User: The target is Gag-pol polyprotein from Dreissena polymorpha, possibly a single domain of it: MIREVTTNDQIKLSTRIPTLPSFDGKNFEEWKLEAVCMMRTGLYSDYAVSQAIRNSLKGDTRRILLTIKPSESAEEFIAKMTEKFGEMKSGERIV

The starting antibody Fv, numbered sequentially along each chain: VH: QVQLLQSGAELVRPGASVTLSCKASGYTFTKSHIHWVKQTPVRGLDWIGAFVPRLDDSASNQKVKGRAILTADKSSSTAYMELRSLTSEDSAVYYCTRLGNYLSLDVWGTGTTVTVSS VL: DVLMTQTPLSLPVSLGGQASISCRSSQSLLTKLGDTYLEWYLQKPGQSPKLLIYKVSNRYSGVPDRFSGSGSGTDFTLKISRVETEDLGVYYCFQGLYGLETFGGGTKLEIK

Structure prediction before any mutation:
Amino acid sequence: MIREVTTNDQIKLSTRIPTLPSFDGKNFEEWKLEAVCMMRTGLYSDYAVSQAIRNSLKGDTRRILLTIKPSESAEEFIAKMTEKFGEMKSGERIV
Amino acid sequence: QVQLLQSGAELVRPGASVTLSCKASGYTFTKSHIHWVKQTPVRGLDWIGAFVPRLDDSASNQKVKGRAILTADKSSSTAYMELRSLTSEDSAVYYCTRLGNYLSLDVWGTGTTVTVSS
Amino acid sequence: DVLMTQTPLSLPVSLGGQASISCRSSQSLLTKLGDTYLEWYLQKPGQSPKLLIYKVSNRYSGVPDRFSGSGSGTDFTLKISRVETEDLGVYYCFQGLYGLETFGGGTKLEIK
């Protein structure tokens, strides 16, 4: 399916819900990179990105959904995921 | 080594269309995005749009008003930009570049010069 | 739209000297993830642009440590110590705020 990009004053957002790689608790940094890349396209609404994130969570990782408020943006969602699943090996994140 | 090899120079008439190619090698094509950038002496570098191979989806700058059609052939690791309804303002060097590690344009193509003359 | 304003437009410098290039954005580039996607590129004469700095201050692989980036929010700086002839060309800042990607107008670094 080919996305239409309009000639109007701004990029017309896709009505599709995009996909992200499945996240089962492993390779969080790789998953986060894909999520941020998707947001960086500007092609998808905040709602669509949030749905893509929800749909990508598998198994026990879905428990994070209990902490996500309806008012939180996709970016805030990823921030909470980073807090819970982020890798602790840099000097900025004291082990 | 990662490379982006672009098609050769194009001389075209106003109102015509042109298709530029960008062949990627040295990395997994679907793990990165391809961005297109226009360069003129007056305006410098201008972002045109991006193609996302994993999603088979694209976005482009409103300045091109839907005249840029971004596609790819995954089997040949080649991205394409078709520019339609060309005018003299479209005369430029066009680069493809990879949005890769750390979300940066870390590899740039060789550039394709497009000249639109009446 | 995010406007990126670079100064100066032309920067003459002595070999071995120091150069400083400013980039200012029309809005904050800080994301809620704490990252700022502000990058610097060098285009040498007759060549394609090349990445120097990503996320404000991180040098890309193979970039000498005489290049440094700094700044936050709307104000960013690229500094080059001990300028060499291979550093000559046009420097561009770039911001990757979601869906609003914009280059600065460029700064030509040249020898006095």

Reply: Every structure and binding verdict here comes from computation rather than experiment.

User: If VH A59M goes into the binder, is the complex more or less stable?

Reply: Far less stable, by prediction. In CDR-H2, A59 rests against the target's L43, and with methionine the model finds no reliable binding arrangement. A methyl group probably fills the available space, leaving no room for a long side chain. The starting design remains the incumbent.

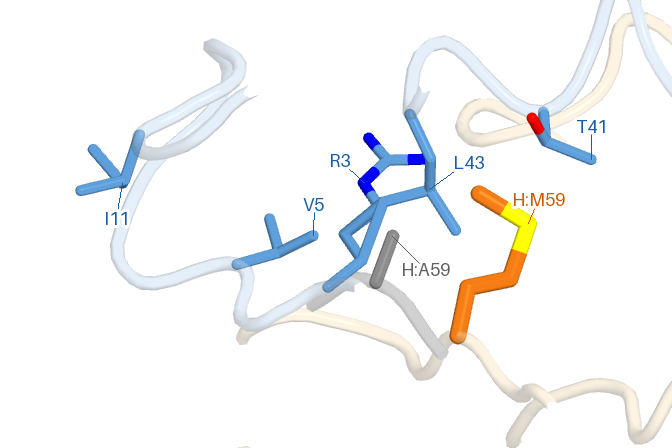
VH A59M near target I11, T41 and L43, with the old side chain in gray, the new one in orange and target residues in blue. Dashes in these pictures mark polar contacts in a single prediction; the text goes by what most predictions agree on, which may be fewer bonds.

User: What does VL L97Y do to the interaction?

Reply: It tightens the predicted interaction. This CDR-L3 leucine has no consistent contact, whereas tyrosine lies against target V36, M39 and E75 and hydrogen-bonds to E75. The pose shifts, and neighboring VL Y98 lets go of M39 and R40. A ring with a hydroxyl seems well suited to a nonpolar patch bordered by an acid. This candidate becomes the incumbent.

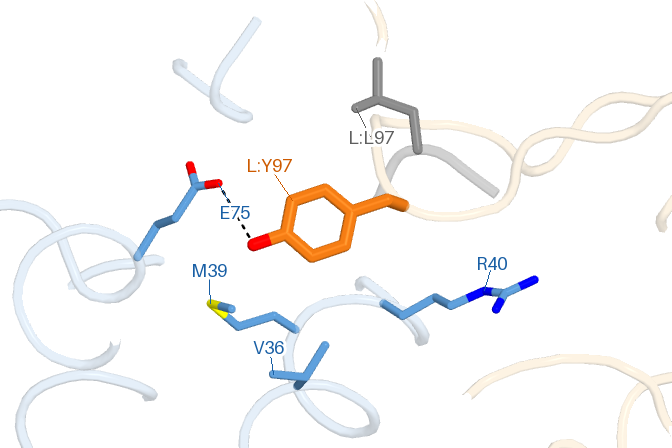
VL L97Y with target V36, M39, R40 and E75.

User: Should I prioritize VH D56E with VL L33D?

Reply: No, predicted binding falls. In CDR-H2, D56 hydrogen-bonds through its backbone to target R16, which glutamate only grazes. In CDR-L1, L33 nestles against target E75, I78 and A79; aspartate keeps A79 and forms a salt bridge with the target's K32. The hydrogen bond to E75 also passes from VL Y97 to Y98. The salt bridge may be poor compensation for lost nonpolar packing, but either mutation could be responsible.

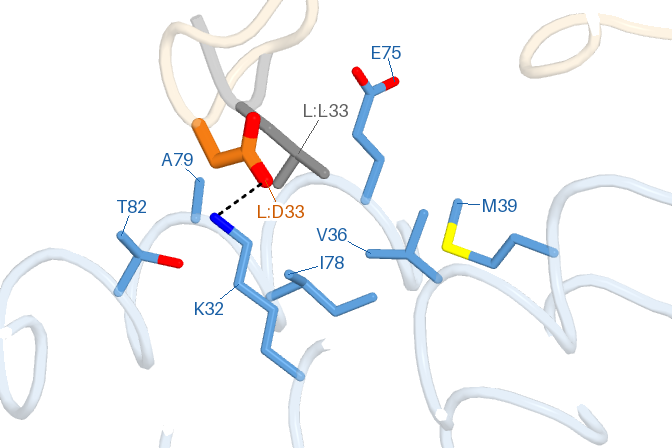
VL L33D with target K32, E75, I78 and A79.

User: Is VH R54H/L105V a gain, a loss or neutral?

Reply: Neutral for predicted binding, so the incumbent stays. R54 in CDR-H2 hydrogen-bonds to target T19 and forms a salt bridge with E34, while histidine only brushes those residues. In CDR-H3, L105 has no stable contact and valine just reaches target R40. Meanwhile, VH H33 and H35 gain contacts with target T41, which may offset what the arginine provided.

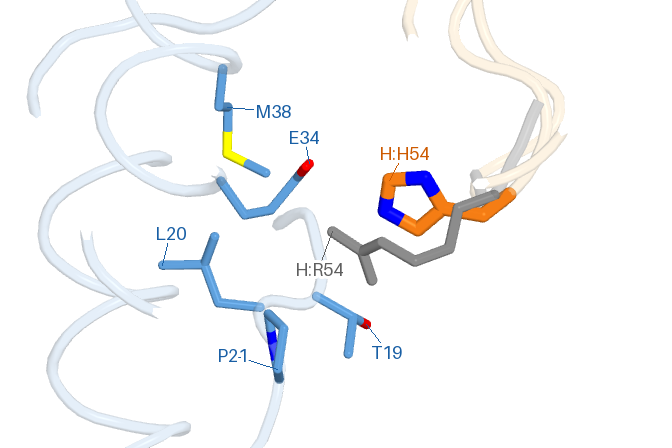
VH R54H with target T19, P21 and E34.

User: Would VH R54S with VL L33Q make the complex more or less stable?

Reply: Much less stable, according to the prediction, which yields no trustworthy pose. Serine is too short to reproduce arginine's reach to target T19 and E34, and glutamine puts a polar group where leucine meets I78 and A79. Both are plausible costs, and this candidate cannot separate them.

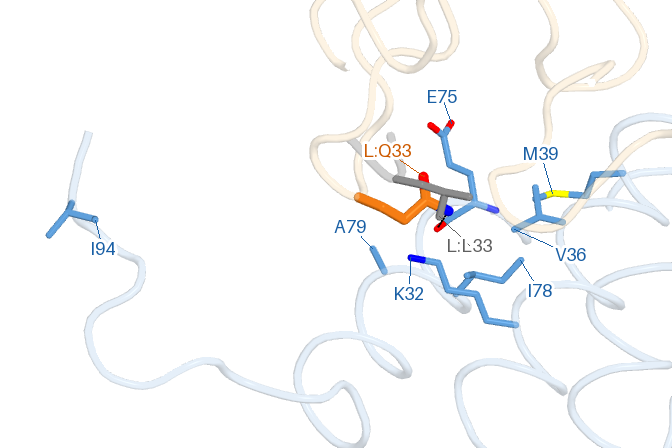
VL L33Q with target E75, I78 and A79.

User: What does VH R54N alone do to the interaction?

Reply: It greatly loosens the modelled interaction. Asparagine keeps only a faint touch on target T19, losing the hydrogen bonds there and the salt bridge to E34. New contacts from VH H33 to T41, VH V52 to L43 and VL Y98 to E75 do not rescue it. Arginine's reach and charge probably help, although the histidine candidate holds up without that salt bridge, and the contacts do not fully explain the difference.

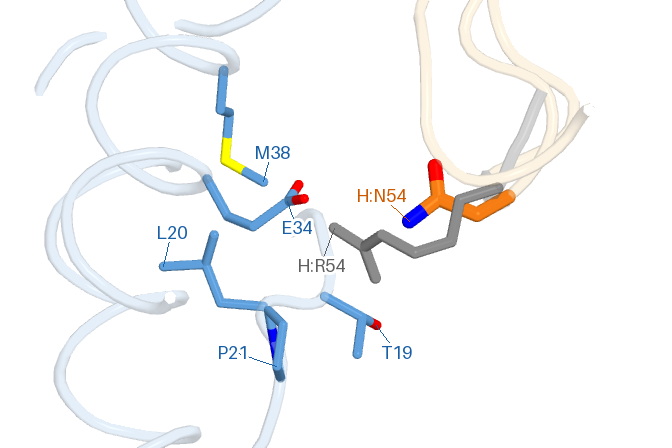
VH R54N with target T19, P21 and E34.

User: Does VL G96E deserve priority?

Reply: No, predicted binding falls steeply. This CDR-L3 glycine makes a backbone hydrogen bond to target R40. An acid beside an arginine sounds attractive, but the model cannot place the variant with confidence. The loop may need glycine's small size or backbone flexibility.

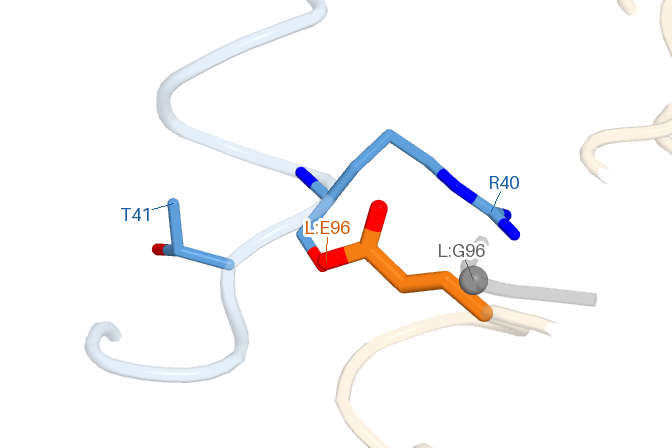
VL G96E with target R40 and T41.

User: How would you label VL Y37F/Y98R: gain, loss or neutral?

Reply: A predicted gain. In CDR-L1, Y37 only skims target V36, while phenylalanine packs against it, plausibly because a ring without the hydroxyl suits that nonpolar neighbor. In CDR-L3, position 98 has only marginal contact with target E75 as either tyrosine or arginine, though a positive charge may be welcome there. VH H35 also engages T41, and VH V52 meets L43. Neither mutation can take sole credit, and both enter the incumbent.

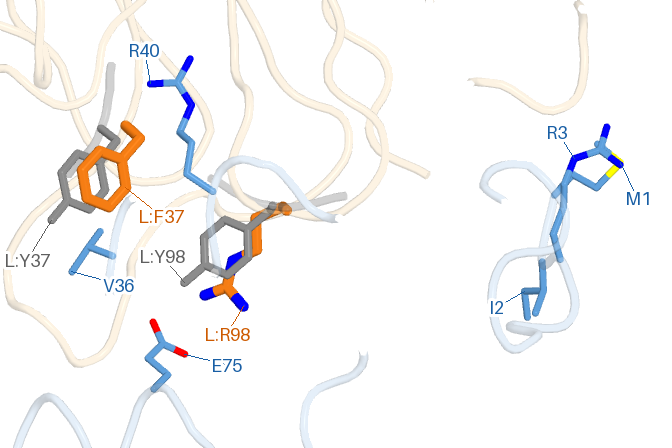
VL Y37F/Y98R with target V36, R40 and E75.

User: With VL G96A, is the complex more or less stable?

Reply: It is predicted to be less stable. In the current incumbent, G96 only lightly touches target R40. Alanine packs against it, and VL R98 gains a salt bridge to E75, so the contacts do not explain the decline. Together with the glutamate result, it suggests that even a small side chain disturbs this loop.

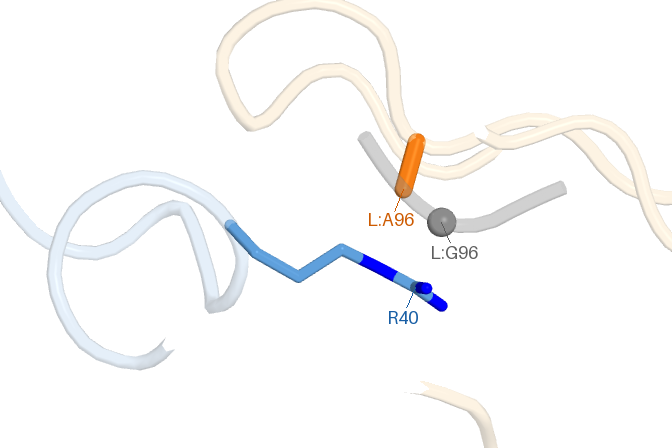
VL G96A with target R40.

User: What happens to the interaction with VH R54F and VL Y97R?

Reply: It loosens sharply in the prediction, and no convincing pose emerges. Phenylalanine cannot supply arginine's hydrogen bonds to target T19 or its salt bridge to E34. VL Y97R also removes the ring lying on M39 and E75. Either loss could account for the result.

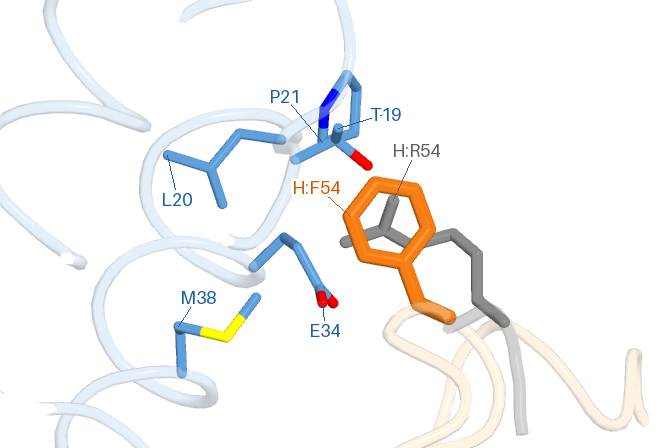
VH R54F laid onto the incumbent's pose, with target T19, P21 and E34.

User: Should I prioritize VH V52L/D57P?

Reply: No, expected binding drops a long way. In CDR-H2, D57 hydrogen-bonds to target S14 and Y44 and pairs with the charge of R16; proline keeps no lasting contact. Position 52 moves from target L43 to T41 as the pose shifts, and VH H33 and H35 lose their hydrogen bonds to T41. Some contacts appear, including VH N61 on L43 and VL R98 with E75. Losing the aspartate's network is a likely cause, though the larger leucine may contribute.

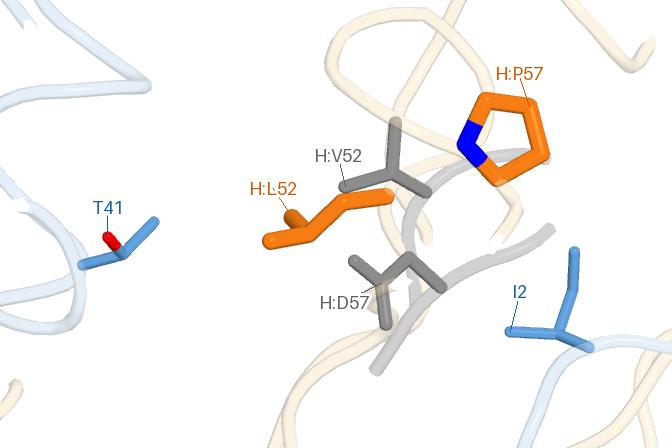
VH V52L/D57P with target I2 and T41, showing the old binder laid onto the new pose.

User: Is VH N101G a gain, a loss or neutral?

Reply: Neutral, as computed. This CDR-H3 position hardly reaches the target's L33 with either residue. VH V52 loses contact with target L43, and VH Q62 with K12, at no evident cost. The asparagine seems to contribute little in this pose, and the incumbent retains it.

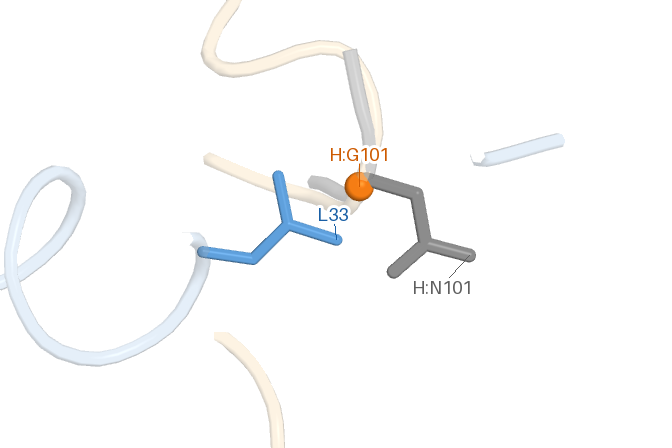
VH N101G with the target's L33.

User: Does VL L33K leave the complex more or less stable?

Reply: Far less stable in the model, with no dependable pose. The leucine now covers target V36, E75, I78 and A79. Lysine might seem a partner for E75, but most of that patch is nonpolar. The aspartate and glutamine candidates also fare poorly, and this lone mutation more directly suggests a preference for a hydrophobic side chain.

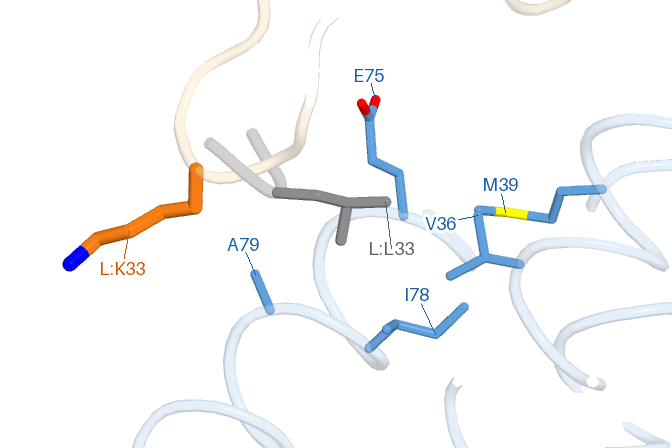
VL L33K laid onto the incumbent's pose, with target V36, E75, I78 and A79.

User: What do VH L55F and VL T31E together do to the interaction?

Reply: They loosen it severely, by prediction, leaving the pose uncertain. L55 in CDR-H2 fits against target P18, M38 and Y44, and its backbone hydrogen-bonds to R16. T31 in CDR-L1 sits at the fringe of target E75. Phenylalanine may crowd the first site and glutamate may repel E75, but their effects cannot be told apart.

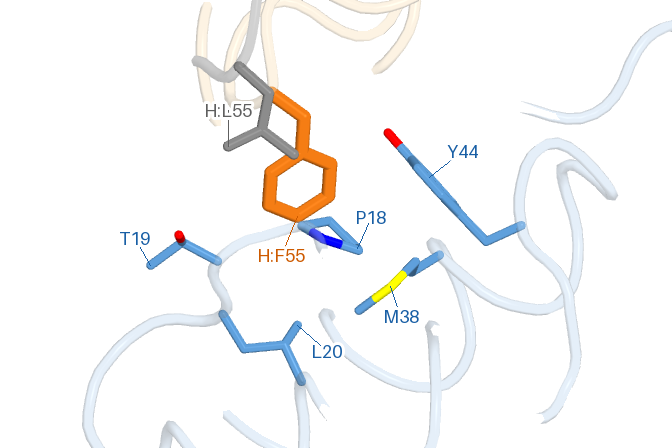
VH L55F with target P18, M38 and Y44.

User: Is VH L103A worth prioritizing?

Reply: Yes, predicted binding rises greatly. In CDR-H3, leucine packs against the target's L33, V36 and C37. Alanine keeps only V36 of these, along with the backbone hydrogen bond to R40. VH N101 now meets target R93 and hydrogen-bonds to the backbone of I94, and VH R54 packs on E34. Contacts from VH V52 to L43, VH Q62 to K12 and VL L33 to V36 disappear. The smaller side chain may let the loop settle against the target's C-terminal stretch. This candidate becomes the incumbent.

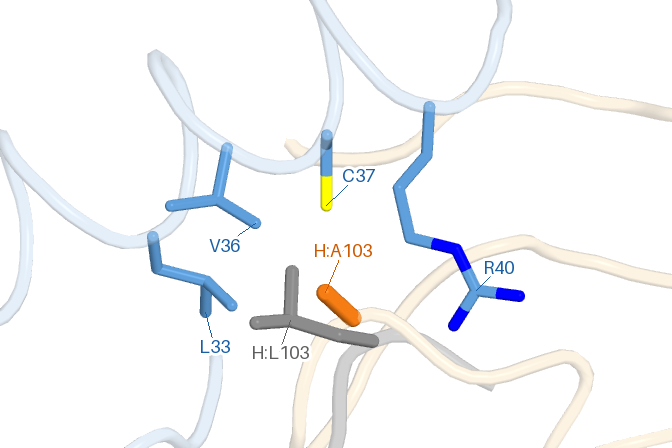
VH L103A with target L33, V36, C37 and R40.

User: Which design is best overall, and what does this target want from a binder?

Reply: The best carries VH L103A and VL Y37F/L97Y/Y98R. It has a confidently modelled interface and is predicted to bind far better than the start: VH: QVQLLQSGAELVRPGASVTLSCKASGYTFTKSHIHWVKQTPVRGLDWIGAFVPRLDDSASNQKVKGRAILTADKSSSTAYMELRSLTSEDSAVYYCTRLGNYASLDVWGTGTTVTVSS VL: DVLMTQTPLSLPVSLGGQASISCRSSQSLLTKLGDTFLEWYLQKPGQSPKLLIYKVSNRYSGVPDRFSGSGSGTDFTLKISRVETEDLGVYYCFQGYRGLETFGGGTKLEIK

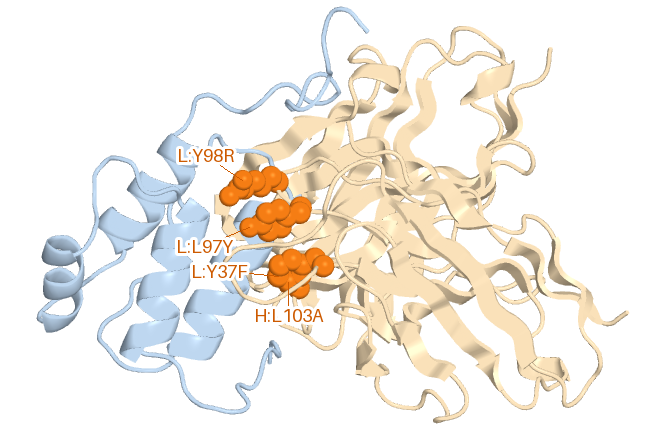
The final complex, with the target in pale blue, the binder in pale orange and side chains that differ from the start as orange spheres.

Along the target's helices, the predictions favor hydrophobic VL L33 against I78 and A79, and VL Y97 offering a ring and a hydrogen bond to E75. They also favor, as a pair, VL F37 against V36 and VL R98, which ends up in a salt bridge with E75. VL K32 and E39 complement target E76 and R40, while VH H33 and H35 hydrogen-bond to T41, though none of these is varied.

In CDR-H2, the predictions support keeping long, positive R54 for target T19 and E34, aliphatic L55 for P18 and Y44, and acidic D57 for S14, R16 and Y44. The evidence for L55 and D57 comes from paired mutations, and histidine at 54 is tolerated alongside VH L105V.

Elsewhere, small residues are favored: VH A59 beside target L43, and VL G96 and VH A103 with their backbones bonded to R40. With A103, CDR-H3 also engages target E92, R93 and I94. The predictions argue against bulk at these three positions, charged or polar residues at VL 33, and short polar ones at VH 54.